# Mutating a minibinder against EutL

The target is the bacterial microcompartment shell protein EutL from Escherichia coli.

Target sequence: MPALDLIRPSVTAMRVIASVNADFARELKLPPHIRSLGLISADSDDVTYIAADEATKQAMVEVVYGRSLYAGAAHGPSPTAGEVLIMLGGPNPAEVRAGLDAMIAHIENGAAF

Starting binder sequence: GMSYSERREQAERIMPELIERIRRSGHSAQIIYALVVLQAALEDDDIASISESELRWARSVIR

Computed backbone of the complex, before any changes:
């Protein structure tokens, strides 16, 4: 696994919102059962999208936002320096945290896919 | 550097502008990330976890 150790996916940002702002929820058109959000950014979009799909099977969460952040070297550094941003939504922070933990485990153990 | 109360005031001012930017122009990953970072810090009442450079970056995303 030496080459994988040199190009290992990693989580670059993680945040939890226990109670989403009502205006934010409205503009994202979140279903009413989504009350908590979890944000994760990582440096491999393929692995992260797979991890997100697995997280929806392991916790009561759904993917409410997903976008690739890197399409080329067009701009300087940003706080989201990873290649992908995923946001999970769930009914409470415990489910969101469980979903994020599942994602982190899959991303950091990319060989498990 | 910036005091705690000044950081909080700036974050509170930036949040509604980012939300209005979504309404006016639609989502972007930068706007979503900035909103989540700011709301998480305000929700935890730990605005010190947001650096001055992150606040400056969040403000620049509005433009």
């Amino acid at each position: 696994m030496p080459a994988l150790d040199l190009i290992r996916p990693s989580v670059t940002a993680m945040r939890v919102i226990a109670s989403v702002n009502a205006d934010f929820a409205r503009e994202l058109k979140l279903p009413p059962h989504i009350r908590s959000l979890g944000l994760i950014s990582a440096d491999s979009d393929d692995v992260t999208y797979i991890a997100a799909d697995e997280a929806t099977k392991q916790a009561m969460v759904e993917v409410v936002y997903g976008r690739s952040l890197y399409a080329g070297a067009a701009h300087g550094p940003s706080p989201t320096a990873g290649e992908v941003l995923i946001m999970l939504g769930g009914p409470n922070p415990a489910e969101v945290r469980a979903g994020l933990d599942a994602m982190i485990a899959h991303i950091e153990n990319g060989a498990a896919f | 550097g910036m005091s705690y109360s000044e950081r909080r005031e700036q974050a509170e001012r930036i949040m509604p502008e980012l939300i209005e930017r979504i309404r006016r122009s639609g989502h972007s990953a930068q706007i979503i990330y900035a909103l989540v970072v700011l709301q998480a810090a305000l929700e935890d009442d730990d605005i010190a976890s947001i650096s001055e450079s992150e606040l400056r970056w969040a403000r620049s995303v509005i433009r």

All structures and binding outcomes here are computational estimates, and none has been measured.

## 1. His27Leu

Predicted engagement of the target by the His27Leu mutant intensifies slightly. In this binder loop, histidine rests against target Leu28 and Tyr65, whereas leucine keeps only Leu28. A nonpolar side chain may suit that hydrophobic neighbour better. The mutant becomes the baseline.

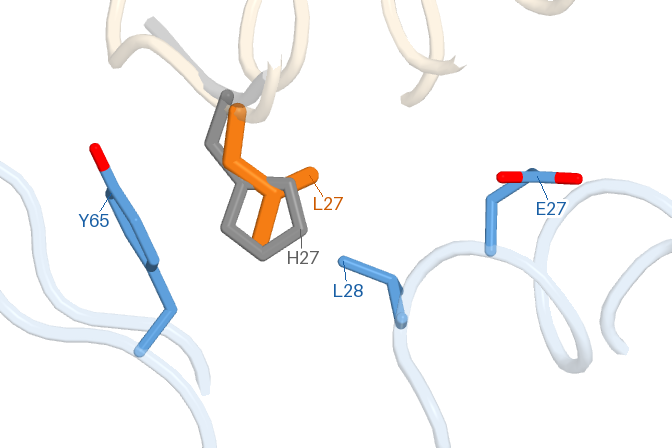
His27Leu, with the old side chain in gray, the new one in orange and target Glu27, Leu28 and Tyr65 in blue. Dashes in these pictures mark polar contacts in a single prediction; a bond that most other predictions lack is treated as absent in the text.

## 2. Ala29Pro and Ala48Lys

With Ala29Pro and Ala48Lys in place, modelled binding is stronger than for the baseline. In binder helix 2, Ala29 makes a backbone hydrogen bond to target Tyr65. Proline instead lies against target Arg67 and Leu69, while the backbone of binder Leu27 bonds to Tyr65. Loop position 48 has no lasting contact in either form, so proline is the likelier contributor, though it is not isolated here. Both mutations carry forward.

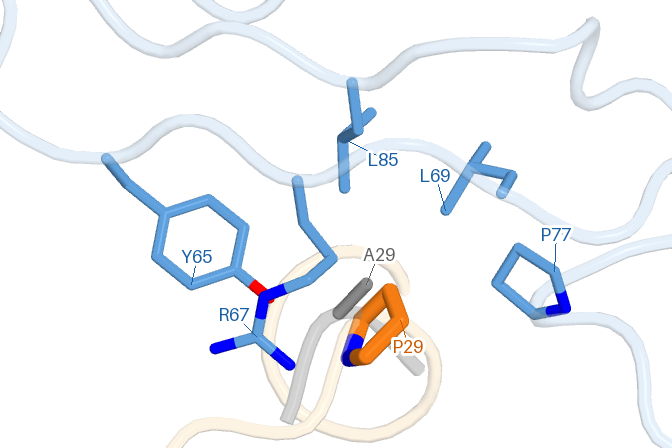
Ala29Pro beside target Tyr65, Arg67, Leu69 and Pro77.

## 3. Ile32Leu and Glu43Phe

Ile32Leu with Glu43Phe gives a worse predicted binder. In helix 2, Leu32 keeps most of isoleucine's hydrophobic partners, trading target Leu85 for Leu39. Glu43 hydrogen-bonds to the backbone of target Ala18 and Ser19, whereas phenylalanine only leans on target Asn21. Losing those bonds is a plausible cause, but either mutation could contribute. Neither is kept.

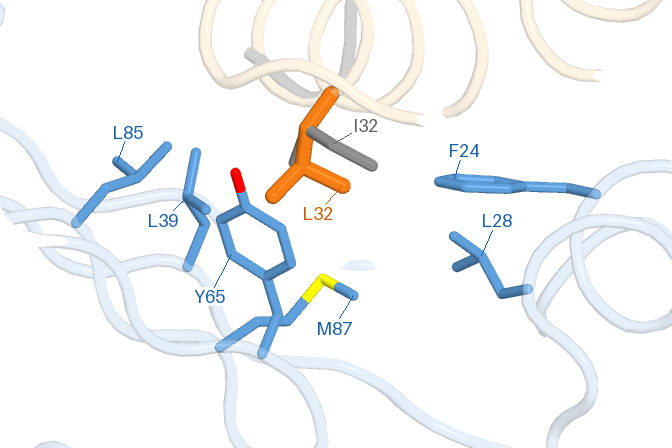
Ile32Leu among target Phe24, Leu39, Tyr65, Leu85 and Met87.

## 4. Tyr33Asn

As far as computed binding goes, Tyr33Asn is highly detrimental. The helix 2 tyrosine touches target Ala13 and Leu39 and hydrogen-bonds to Thr80. The mutant cannot be placed reliably, so its contacts are unknown. Asparagine may be too small and polar for this largely hydrophobic patch. The baseline stands.

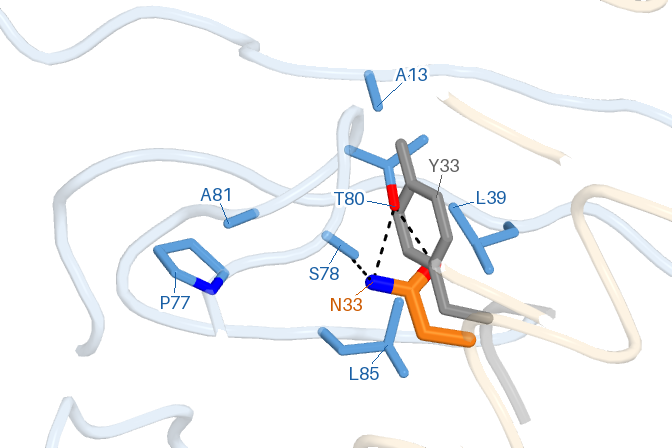
Tyr33Asn with target Ala13, Leu39, Thr80 and Leu85.

## 5. Tyr33Met and Leu35Ile

Modelled engagement by the mutant carrying Tyr33Met and Leu35Ile intensifies greatly. Met33 gives up target Ala13 and Thr80, keeps Leu39 and adds Pro77, Ser78 and Leu85. A flexible, nonpolar chain may fit this surface better than a rigid ring. Nearby in helix 2, Ile35 meets target Phe24 as leucine does. Their effects are not separated, and both enter the baseline.

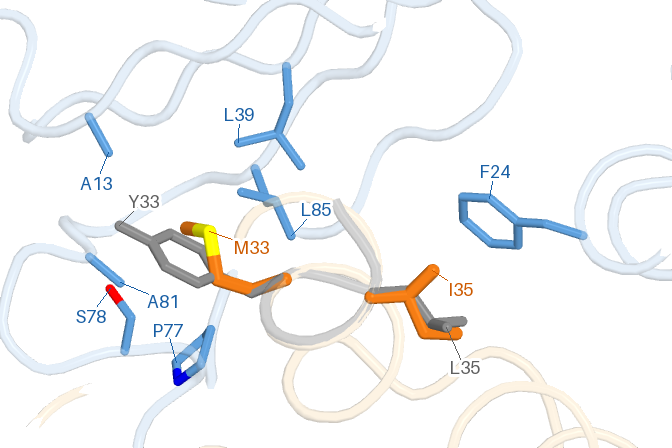
Tyr33Met and Leu35Ile with target Phe24, Leu39, Pro77, Ser78 and Leu85.

## 6. Ser28Asp and Ala40Ser

With Ser28Asp and Ala40Ser in place, predicted binding is about the same as for the baseline. Loop position 28 only grazes the target in either form. In helix 2, Ser40 retains alanine's contact with target Arg15 and adds a hydrogen bond to it, while binder Leu27 loses target Leu28. These changes may offset one another. Neither mutation is adopted.

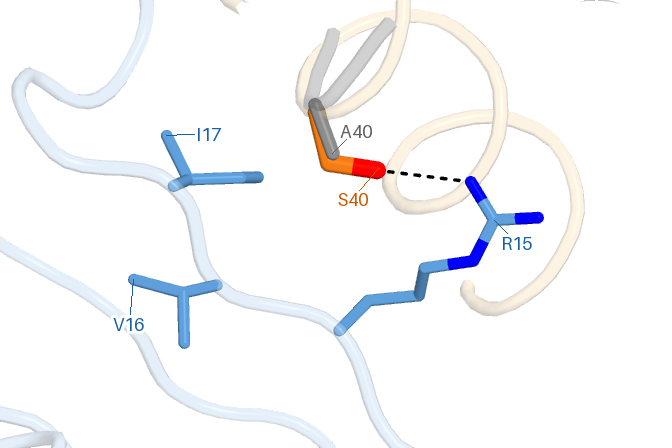
Ala40Ser beside target Arg15, Val16 and Ile17.

## 7. Met33Tyr and Gln39Ala

Met33Tyr with Gln39Ala makes a far worse binder in the prediction. Tyrosine keeps methionine's partners and regains target Ala13 and Thr80. In helix 2, Ala39 retains target Ile17 but loses glutamine's packing against Val20 and Asn21 and its hydrogen bonds to the backbone of Ser19 and Asn21. That polar anchor probably matters, although tyrosine may share the blame. Both are discarded.

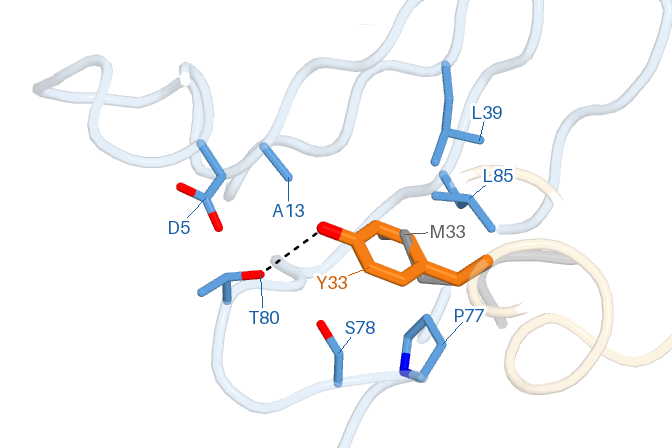
Met33Tyr among target Ala13, Leu39, Pro77, Ser78, Thr80 and Leu85.

## 8. Glu43Asp

For expected binding, Glu43Asp is severely detrimental. Glutamate lies along target Ile17 and Ala18 and bonds to the backbone of Ala18 and Ser19, whereas aspartate merely brushes Ala18. The charge is unchanged but the chain is a methylene shorter, which suggests that reach matters. Glu43 stays.

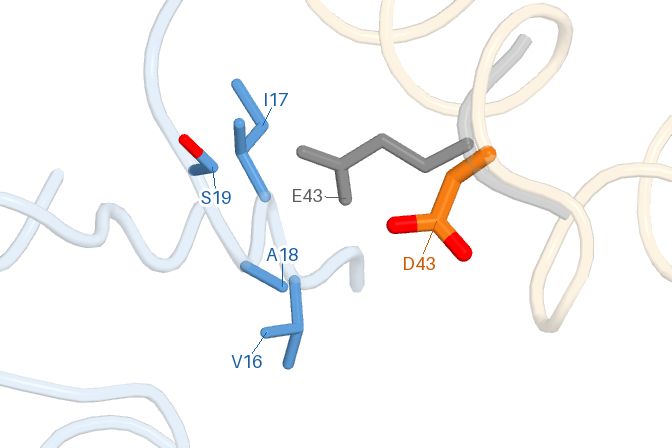
Glu43Asp beside target Ile17, Ala18 and Ser19.

## 9. Ala40Ser and Glu43Asp

Computed engagement by the mutant combining Ala40Ser and Glu43Asp wanes. Ser40 again adds a hydrogen bond to target Arg15. Asp43 keeps glutamate's bond to the target Ser19 backbone but loses Ile17 and Ala18. The decline is smaller than with Glu43Asp alone, so serine may partly compensate. The baseline is unchanged.

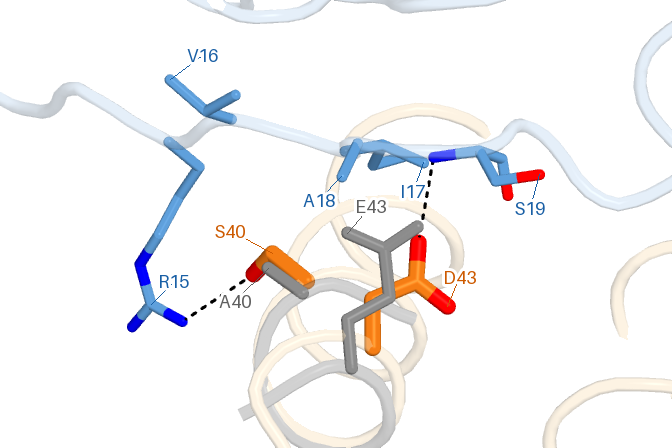
Glu43Asp and Ala40Ser along target Arg15 to Ser19.

## 10. Arg23His

With Arg23His in place, modelled binding roughly matches the baseline. In helix 1, arginine forms a salt bridge with target Glu27 but sits near the positive target Arg26. Histidine touches and hydrogen-bonds to Glu27, so relief from repulsion may balance the lost salt bridge. Arg23 is retained.

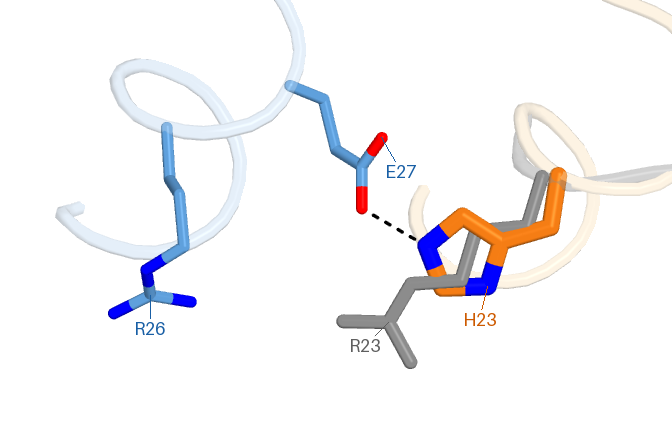
Arg23His facing target Arg26 and Glu27.

## 11. Leu27His and Met33Tyr

Leu27His with Met33Tyr yields a worse computed binder. His27 exchanges packing against target Leu28 and Tyr65 for a hydrogen bond to the target Glu27 backbone. Tyr33 lacks methionine's contact with target Pro77. Ile35 is still present, so the decline supports Leu27 and Met33 as a pair without dividing the credit. Both remain in the baseline.

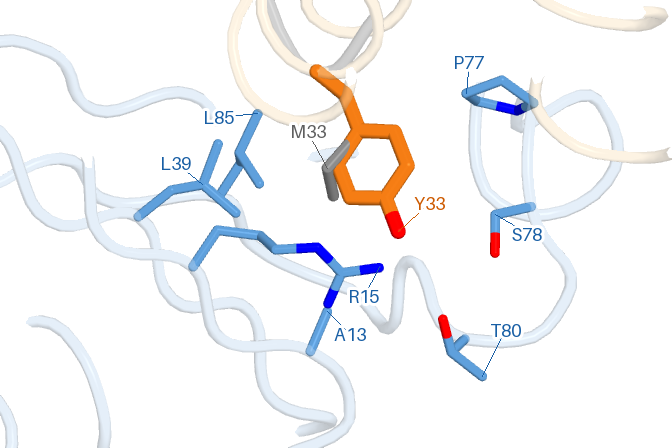
Met33Tyr with target Leu39, Pro77, Ser78 and Leu85.

## 12. Leu27His and Gln39Ala

As far as predicted binding goes, Leu27His with Gln39Ala is detrimental. His27 keeps target Leu28 and bonds to the Glu27 backbone, but stops packing against Tyr65. Ala39 again forfeits the bonds to target Ser19 and Asn21. Position 27 alone has only a slight effect in the first mutant, so the missing glutamine may be the larger cost. Neither mutation is kept.

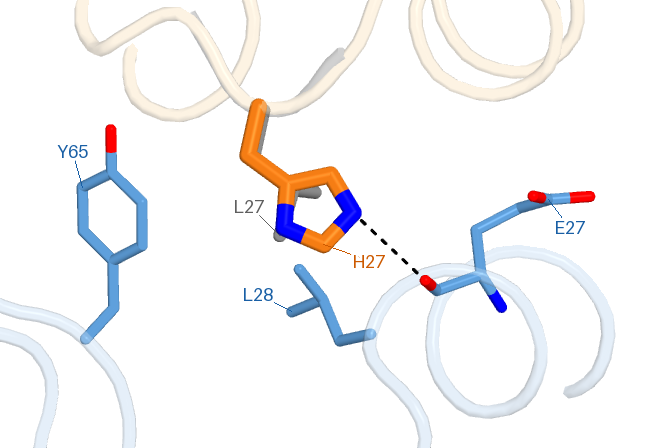
Leu27His beside target Glu27, Leu28 and Tyr65.

## 13. Pro29Val and Glu43Ile

Expected engagement by the mutant bearing Pro29Val and Glu43Ile wanes sharply. Valine keeps target Arg67 but swaps Leu69 and Pro77 for Thr80 and Leu85. Ile43 touches target Ser19, yet its hydrocarbon side chain cannot replace glutamate's hydrogen bonds. Both ends of helix 2 are altered, and either could account for the loss. The baseline holds.

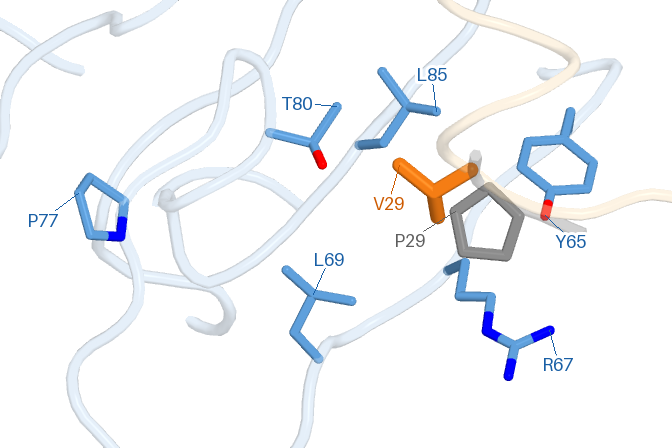
Pro29Val among target Arg67, Leu69, Pro77, Thr80 and Leu85.

## 14. Gln30Glu

With Gln30Glu in place, computed binding is about level with the baseline. Early in helix 2, glutamine rests on target Pro77, whereas glutamate touches and hydrogen-bonds to target His75. This looks like an even trade, and the mutation is not carried forward.

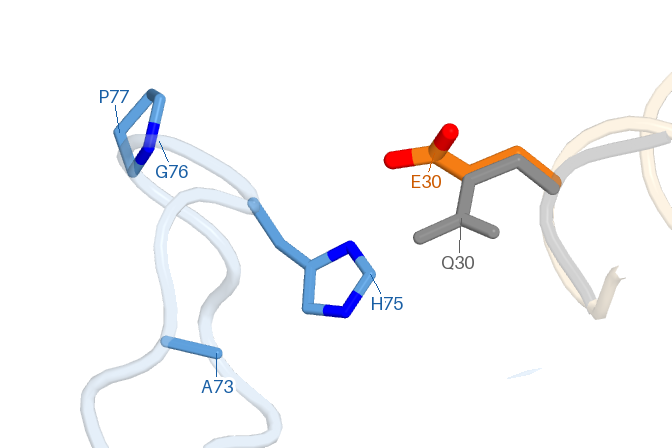
Gln30Glu near target Ala73, His75, Gly76 and Pro77.

## 15. Ile22His

Ile22His produces a much worse predicted binder. The helix 1 isoleucine sits against target Phe24 and Glu27, while histidine scarcely reaches Glu27. Binder Ile19 also loses Phe24, suggesting that the polar ring disrupts hydrophobic packing around this target residue. Ile22 stays.

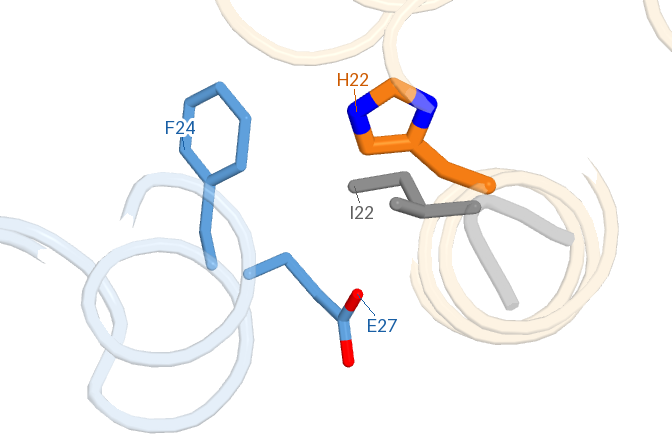
Ile22His beside target Phe24 and Glu27.

## 16. Pro29Ile

For modelled binding, Pro29Ile is strongly detrimental. Isoleucine keeps target Leu69 and gains Leu85 but loses Arg67 and Pro77. Binder Leu27 also loses its packing and backbone hydrogen bond with target Tyr65. That bond disappears in the valine-containing mutant too, so proline's compact ring may position the preceding loop better than a branched side chain does. Pro29 is retained.

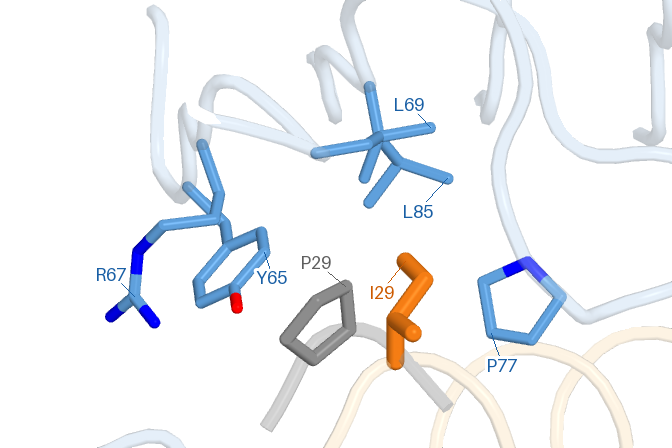
Pro29Ile among target Tyr65, Arg67, Leu69, Pro77 and Leu85.

## The resulting design

The best design is mutant 5, carrying His27Leu, Ala29Pro, Tyr33Met, Leu35Ile and Ala48Lys. It is predicted to bind far better than the start, with moderate confidence in the modelled interface.

Final binder sequence: GMSYSERREQAERIMPELIERIRRSGLSPQIIMAIVVLQAALEDDDIKSISESELRWARSVIR

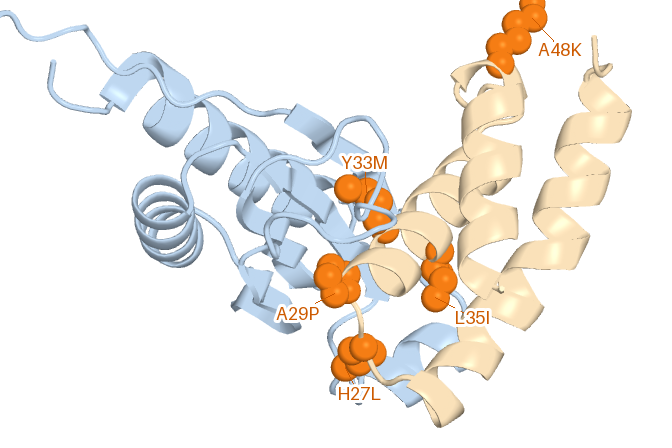
The whole final complex, with the target in pale blue, the binder in pale orange and side chains that differ from the start as orange spheres.

## What EutL wants from a binder

The predictions favor a hydrophobic centre, with binder Ile19, Ile22, Ile32, Ile35 and Val36 gathered around target Phe24. Beside it, they favor leucine at binder position 27 against target Leu28 and Tyr65, and proline at 29 against target Arg67, Leu69 and Pro77. Position 33 appears to suit a sizeable nonpolar chain reaching target Leu39 and Leu85, although methionine's advantage is seen only alongside other mutations.

They also favor polar side chains long enough to hydrogen-bond to the target backbone at Ala18, Ser19 and Asn21: glutamate at binder position 43 and, less directly supported, glutamine at 39.

The changes to avoid are histidine at 22, branched residues at 29, asparagine at 33, and shortening or removing the polar side chains at 39 and 43. Binder positions 23, 28, 30 and 40 tolerate the substitutions tried, but the new hydrogen bonds among them bring no predicted gain over the baseline.